# Fitting a minibinder to a START-like domain

This site posed a mixed chemical problem: aromatic and aliphatic side chains lay among many carboxylates, so a partner had to cover nonpolar surface while accommodating charged groups that are costly to strip of water. The target was a START-like domain-containing protein from Flavobacteriales, and the binder was a helical miniprotein of 79 residues.

Target sequence: MAKTKVHFEYPMHCQSEILYEYLASAEGLAEWFAEEVVEKGDDFYFSWNGGEPEKATMIRYKPESFVRYRWEVDEGTKNFFEMTIVIDEITNDLSLNITDFADEGDEEEVKQYWDNLIENLQIKLGAA

Starting binder sequence: DPNRPLNEAEAVEFFRRNFPSLYRKVLAAIEAAAGGSEDLAEEYRERLARALAGAAKNGPDPARLYRAGKVILRRAERQ

In silico complex, binder last:
């Protein structure tokens, strides 16, 4: 199935150290990304509503900077999703950049998915 | 009540309305997996409806429903 790389940028009002924990740890991801998250080495198992876990592997990372995951179903391909923390060198504004791969024709629906997820993350970070 | 569980029909309709392209792809993958058997196709559609209702047990969250649909699509495509 053909995939198109997509990119989204979101303003974040938090420190990069805190944000990275929400992107790269089972406890942090369970606050916003999935209902349950189990971490075994570089493998992350995400569950929703008691359903079967979906596995992703953290294939690249740099603490406080970015994390890249690959879903098990995408193994053997170049597809991944990546979350990158960007700090503007002049204003010190922090943003979260999302890179993902959308099936052809689904780019708007993938954006809707990420918009909803990041809204939840922003709420969690604001309550913290 | 934004946190009320959706039943199966409600969850399917919410999914279809919010993600019409993914919904069509999931149904097409179900038909392909059923290989022309209407009994299997109906069983797979019921599994989809149950998975979506499970994703909506705490109310209609678009991201959870999207993820549930993607999981089903990916698994059907690997068959």
């Amino acid at each position: 199935m053909a995939k198109t790389k997509v990119h989204f940028e979101y303003p974040m009002h938090c420190q990069s150290e805190i944000l990275y924990e929400y992107l790269a740890s089972a406890e942090g991801l369970a606050e916003w990304f999935a209902e349950e998250v189990v971490e075994k080495g570089d493998d992350f198992y995400f569950s929703w509503n008691g359903g079967e876990p979906e596995k992703a592997t953290m294939i690249r990372y740099k603490p406080e900077s970015f994390v890249r995951y690959r879903w098990e179903v995408d193994e053997g391909t170049k597809n991944f999703f990546e979350m990158t923390i960007v700090i503007d060198e002049i204003t010190n504004d922090l943003s979260l950049n999302i890179t993902d791969f959308a099936d052809e024709g689904d780019e708007e629906e993938v954006k809707q998915y990420w918009d909803n997820l990041i809204e939840n993350l922003q709420i969690k970070l604001g309550a913290a | 009540d934004p946190n009320r569980p959706l039943n199966e029909a409600e969850a399917v309709e919410f999914f279809r309305r919010n993600f019409p392209s993914l919904y069509r792809k999931v149904l097409a993958a179900i038909e392909a997996a059923a290989g022309g058997s209407e009994d299997l196709a109906e069983e797979y559609r019921e599994r989809l409806a149950r998975a979506l209702a499970g994703a909506a047990k705490n109310g209609p969250d678009p991201a959870r429903l999207y993820r549930a649909g993607k999981v089903i699509l990916r698994r059907a495509e690997r068959q």

All structures and outcomes described here were computed predictions, and none was measured at the bench.

## 1. A to E at position 56

Binding after this mutation was predicted to be on par with that of the parent sequence. In the binder's third helix, A56 only grazed target N49, and the glutamate found no lasting partner. With little contact to lose, the position apparently tolerated a charge. The parent sequence was kept.

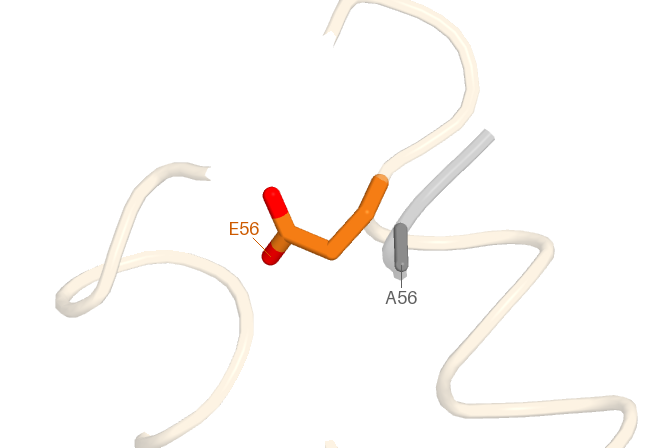
A to E at position 56, with the old side chain gray and the new one orange; target residues, otherwise blue, were too distant to draw. Only one of the repeated predictions is pictured each time, with dashes for its possible hydrogen bonds; a bond that most other predictions lack is treated as absent in the text.

## 2. A to Q at position 56 and R to P at position 74

The predicted verdict on this candidate was an impaired binder, and it was dropped. Binder A56 had brushed target N49 and R74 had rested against target V73, but the candidate could not be placed reliably. Proline lacks a backbone NH and may have disrupted the fourth helix, although the two mutations were not separated.

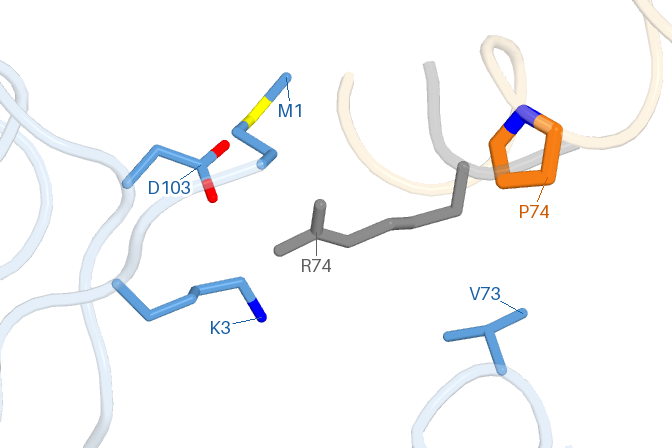
R to P at position 74, overlaid on the parent's pose, with target M1, K3, V73 and D103.

## 3. A to F at position 63

This mutation was flagged as probably binding far more loosely than the parent sequence, and was rejected. Binder A63, in the fourth helix, nestled against target Y113, N116 and L117. With phenylalanine, no trustworthy pose emerged. I suspect that a space suited to a methyl group could not take a ring.

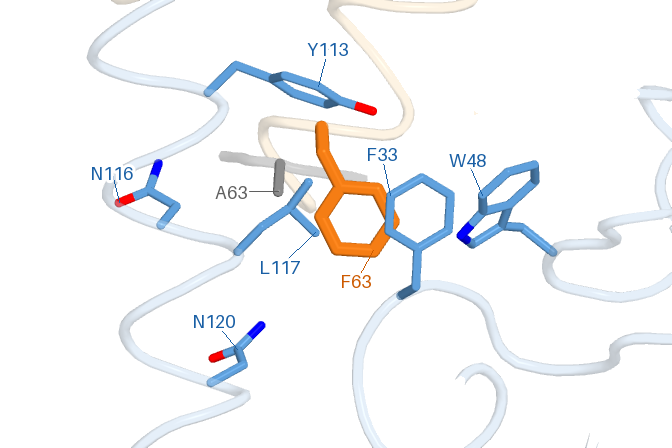
A to F at position 63, with target F33, W48, Y113, N116, L117 and N120.

## 4. R to I at position 78

For this mutation, the computed binding verdict was neutral. Near the end of the binder's fourth helix, R78 had skimmed target V73. Isoleucine packed against that valine, but the backbone hydrogen bond between binder G54 and target N49 disappeared. The added nonpolar contact brought no net gain, and the parent sequence stood.

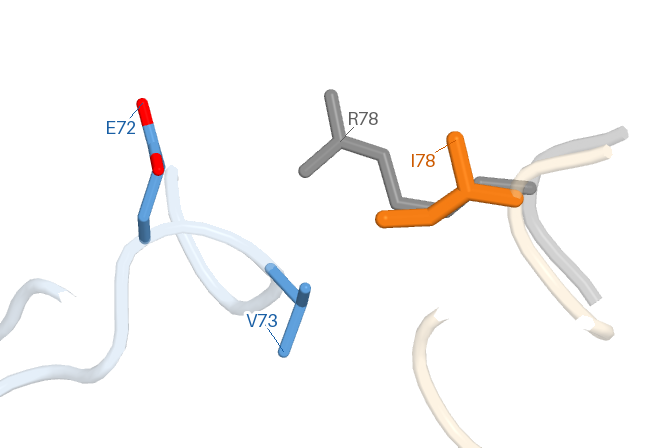
R to I at position 78, with target E72 and V73.

## 5. N to H at position 18

Modelled binding after this mutation roughly matched that of the parent sequence. Binder N18, in the first helix, had hydrogen-bonded to target Q112, whereas histidine made only glancing contact with target E109 and Q112. That bond seemed to contribute little, perhaps because water could replace it. Asparagine stayed.

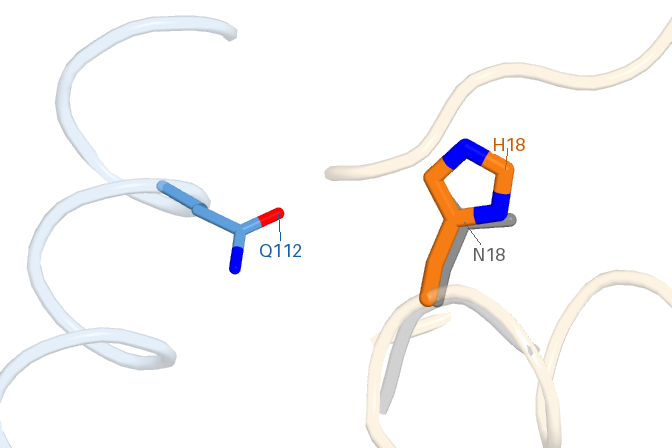
N to H at position 18, with target Q112.

## 6. F to H at position 19 and S to R at position 21

This candidate went down as a severely impaired binder in the prediction, and was discarded. Binder F19, in a loop, had lain against target E109 and Q112. S21, in the second helix, had hydrogen-bonded to target D106 and made a backbone hydrogen bond with E109. The candidate had no dependable pose. Replacing the phenyl ring with a smaller, polar one may have cost packing, but this pair alone could not assign blame.

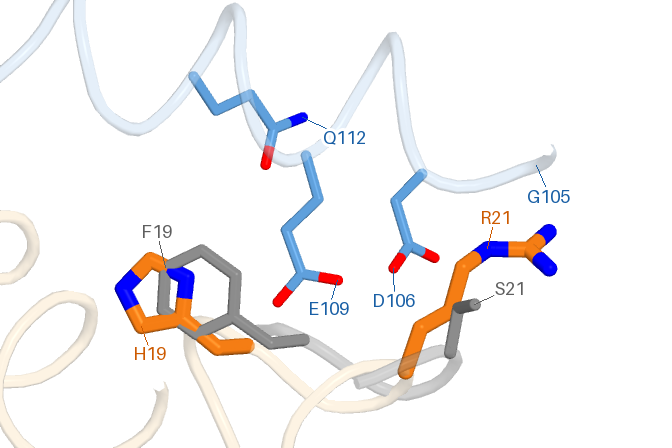
F to H at position 19 and S to R at position 21, with target G105, D106, E109 and Q112.

## 7. R to N at position 74

The prediction flagged this mutation as probably far tighter in binding, and the candidate became the parent sequence. Binder R74 had leaned on target V73 from the fourth helix, while asparagine scarcely reached it, so the contacts did not explain the gain. Conceivably a long cation was unwelcome near target K3.

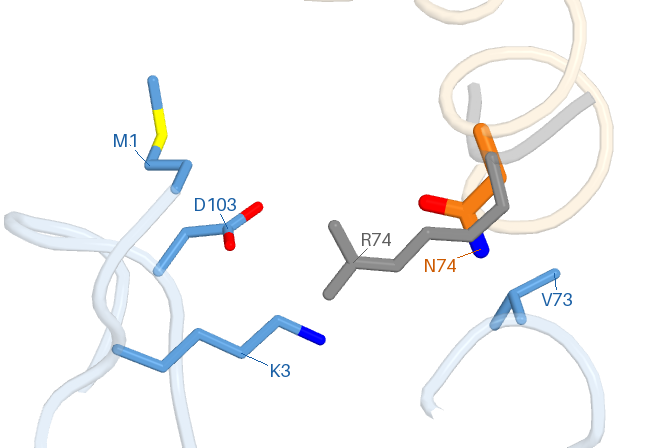
R to N at position 74, with target M1, K3, V73 and D103.

## 8. G to L at position 54

Here the predicted effect on binding was neutral. In the current parent sequence, G54 of the third helix made only slight contact with target N49, and leucine did the same. The extra bulk apparently found nothing to fill, and glycine was retained.

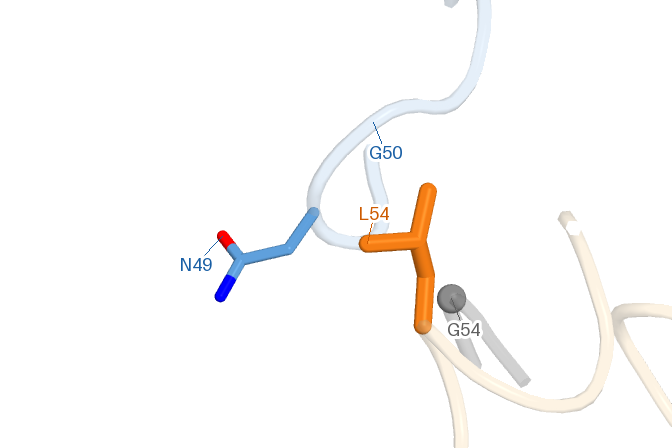
G to L at position 54, with target N49 and G50.

## 9. S to Q at position 21 and D to Y at position 61

Binding after these mutations was predicted to be worse, and neither was kept. Binder Q21 preserved the backbone hydrogen bond with target E109 and packed against it, but lost serine's bond to D106. In the loop before the fourth helix, Y61 replaced aspartate's hydrogen bond to target N120 with packing. Binder N18 and F19 also let go of target Q112. Trading polar bonds for bulk seemed a poor exchange, though either mutation could have been responsible.

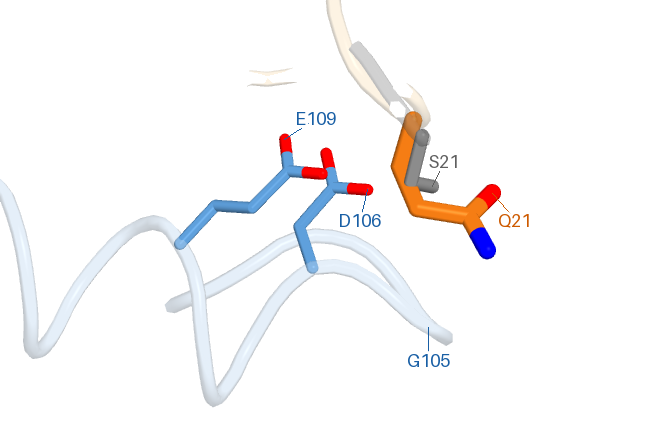
S to Q at position 21, with target G105, D106 and E109.

## 10. A to R at position 63 and R to M at position 64

The computed verdict was a greatly impaired binder, so the parent sequence remained. In the fourth helix, R63 touched target N116, L117 and N120 but gave up alanine's contact with Y113. M64 lay against target E35 and W48, without arginine's salt bridge to E35. Contacts around target N49 rearranged and binder R67 gained packing on Y113, while binder D61 and P62 lost target N120 and N116, respectively. Crowding at position 63 would agree with the phenylalanine result, but the lost charge pair may also have mattered.

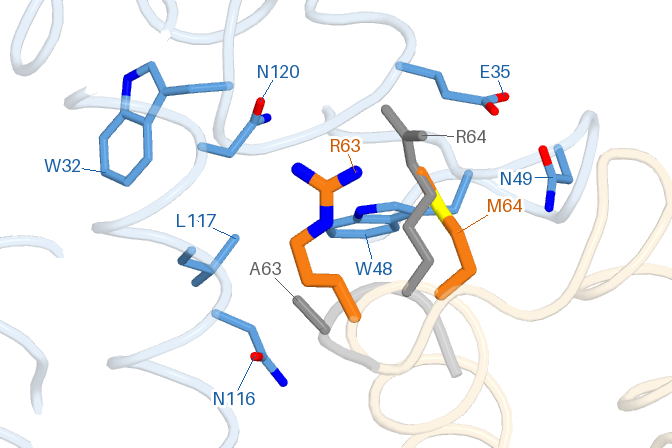
A to R at position 63 and R to M at position 64, with target residues including E35, W48, N116, L117 and N120.

## 11. K to Y at position 70

This mutation was flagged for much looser predicted binding and set aside. Binder K70, in the fourth helix, had formed a salt bridge with target D103 despite the like charge of target K3 nearby. Tyrosine hydrogen-bonded to K3 instead, and binder K25 picked up D103. Either that substitute bridge was inadequate or the ring fitted poorly; the contacts did not settle which.

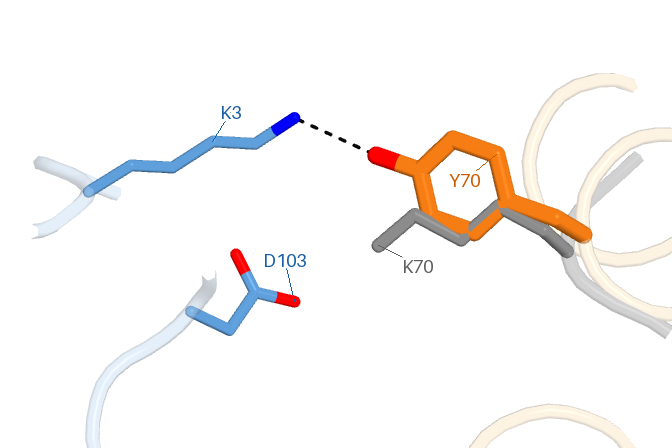
K to Y at position 70, with target K3 and D103.

## 12. R to Q at position 67

For this mutation, the modelled binding verdict was favorable, and it joined N74 in the parent sequence. Binder R67, in the fourth helix, had contacted target W48 and W71 and hydrogen-bonded to Y113. Glutamine kept the W48 packing and the Y113 bond. Binder R64 gained hydrogen bonds to the backbone of target W32 and F33, while K57 stopped packing against target N49. A shorter, neutral side chain probably sat more comfortably among the aromatics.

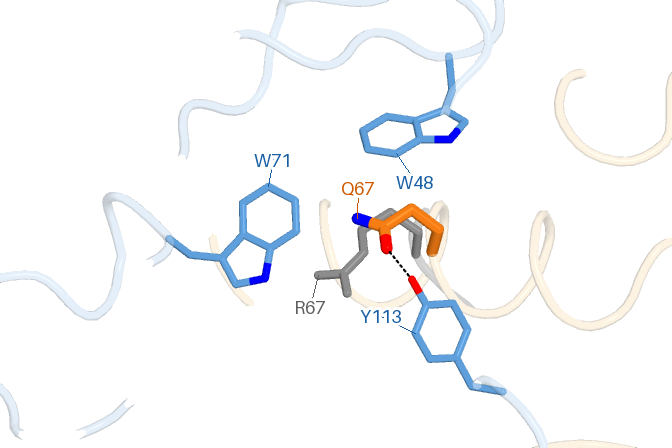
R to Q at position 67, with target W48, W71 and Y113.

## 13. R to E at position 64

Binding after this mutation was expected to be weaker than that of the parent sequence. Binder R64 had donated hydrogen bonds to the backbone of target W32 and F33 and rested on W48. Glutamate could not donate those bonds and brought a negative charge close to target E35, both plausible penalties. Arginine stayed.

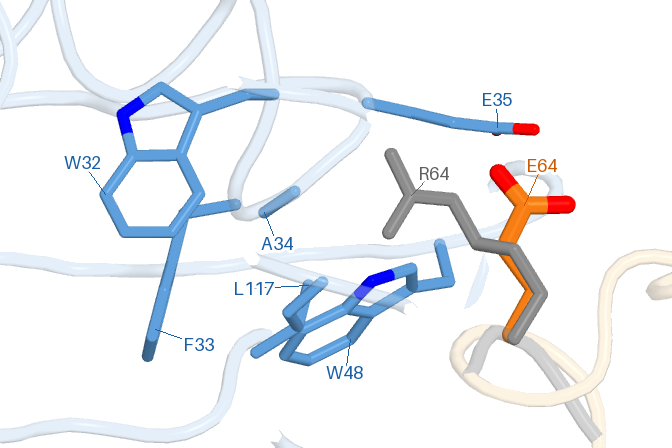
R to E at position 64, with target W32, F33, A34, E35, W48 and L117.

## 14. N to S at position 74

The verdict on this candidate was a predicted loss of binding, and N74 was retained. In this parent sequence, binder N74 had settled against target V73, which serine hardly reached. Shortening the original arginine was evidently not the whole story, and asparagine may have offered the more suitable length.

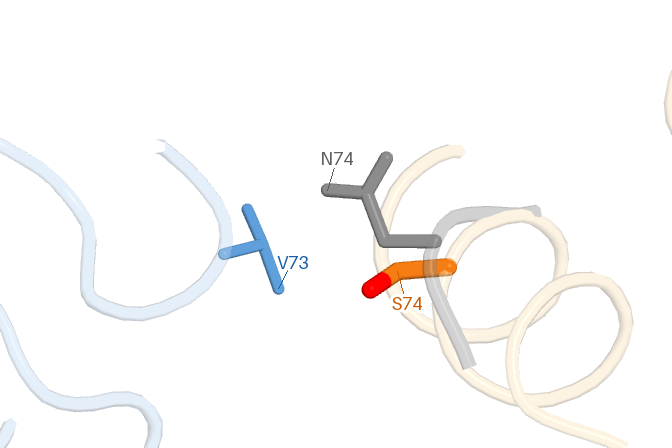
N to S at position 74, with target V73.

## 15. S to R at position 21 and R to W at position 75

This pair was flagged as probably binding more tightly in the model, and both mutations entered the parent sequence. Binder R21 replaced serine's hydrogen bond to target D106 with a salt bridge, bonded to the backbone of E104 and G105, packed against G105 and E109, and kept the backbone bond with E109. In the fourth helix, W75 made no persistent contact, surrendering arginine's salt bridges to target E52 and E54 and its bond to the E52 backbone.

Elsewhere, binder V71 gained packing on target W48 and N74 a hydrogen bond to target E54, while K25 lost its packing on D106 and K70 its bridge to D103. R21 looked the likelier contributor, but neither mutation was isolated. In hindsight, the result cast suspicion on H19 in candidate 6 and suggested that tyrosine at position 70 had cost more than a salt bridge.

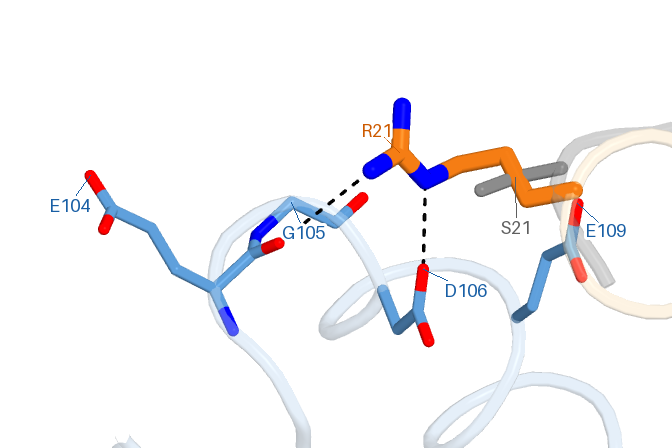
S to R at position 21, with target E104, G105, D106 and E109.

## 16. Q to M at position 67

With this mutation, the predicted binding verdict was neutral. Binder Q67 had packed against target W48 and hydrogen-bonded to Y113. Methionine packed against both, while binder R64 lost its bond to the target W32 backbone. Nonpolar contact apparently made up for the polar losses, and glutamine was kept.

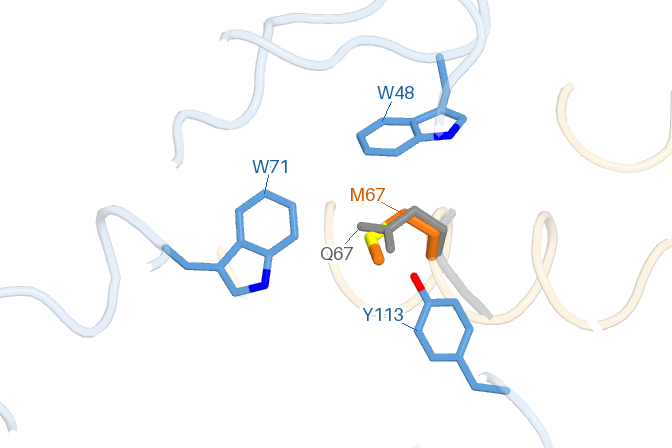
Q to M at position 67, with target W48, W71 and Y113.

## What this target wants from a binder

The best design was candidate 15, predicted to bind far better than the start and with a confidently modelled interface. It carried S to R at position 21, R to Q at position 67, R to N at position 74 and R to W at position 75.

Final binder sequence: DPNRPLNEAEAVEFFRRNFPRLYRKVLAAIEAAAGGSEDLAEEYRERLARALAGAAKNGPDPARLYQAGKVILNWAERQ

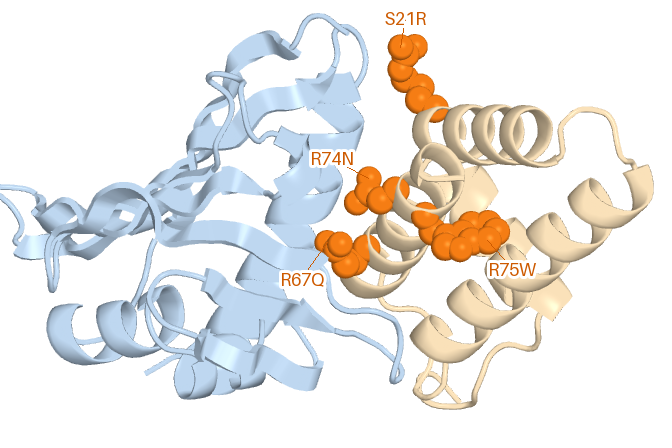
The final complex, with the target pale blue, the binder pale orange and the side chains that differ from the start as orange spheres.

The predictions favored an interface built on the binder's fourth helix. That meant a small residue at position 63 against target Y113, N116 and L117, and arginine at 64 to bond with the target backbone. Position 67 did best with neutral glutamine or methionine beside target W48 and Y113, and position 74 with asparagine near target E54 and V73. In a second patch, the best model set binder F19 against target E109 and Q112, with R21 and K25 meeting the acidic stretch around target D106.

The predictions argued against bulk at binder position 63, an acid at 64, tyrosine in place of K70, and arginine, serine or probably proline at 74. The single mutations tried at positions 18, 54, 56 and 78 mattered little. Acidic as the site was, positive charge seemed to help only where it had well-placed partners.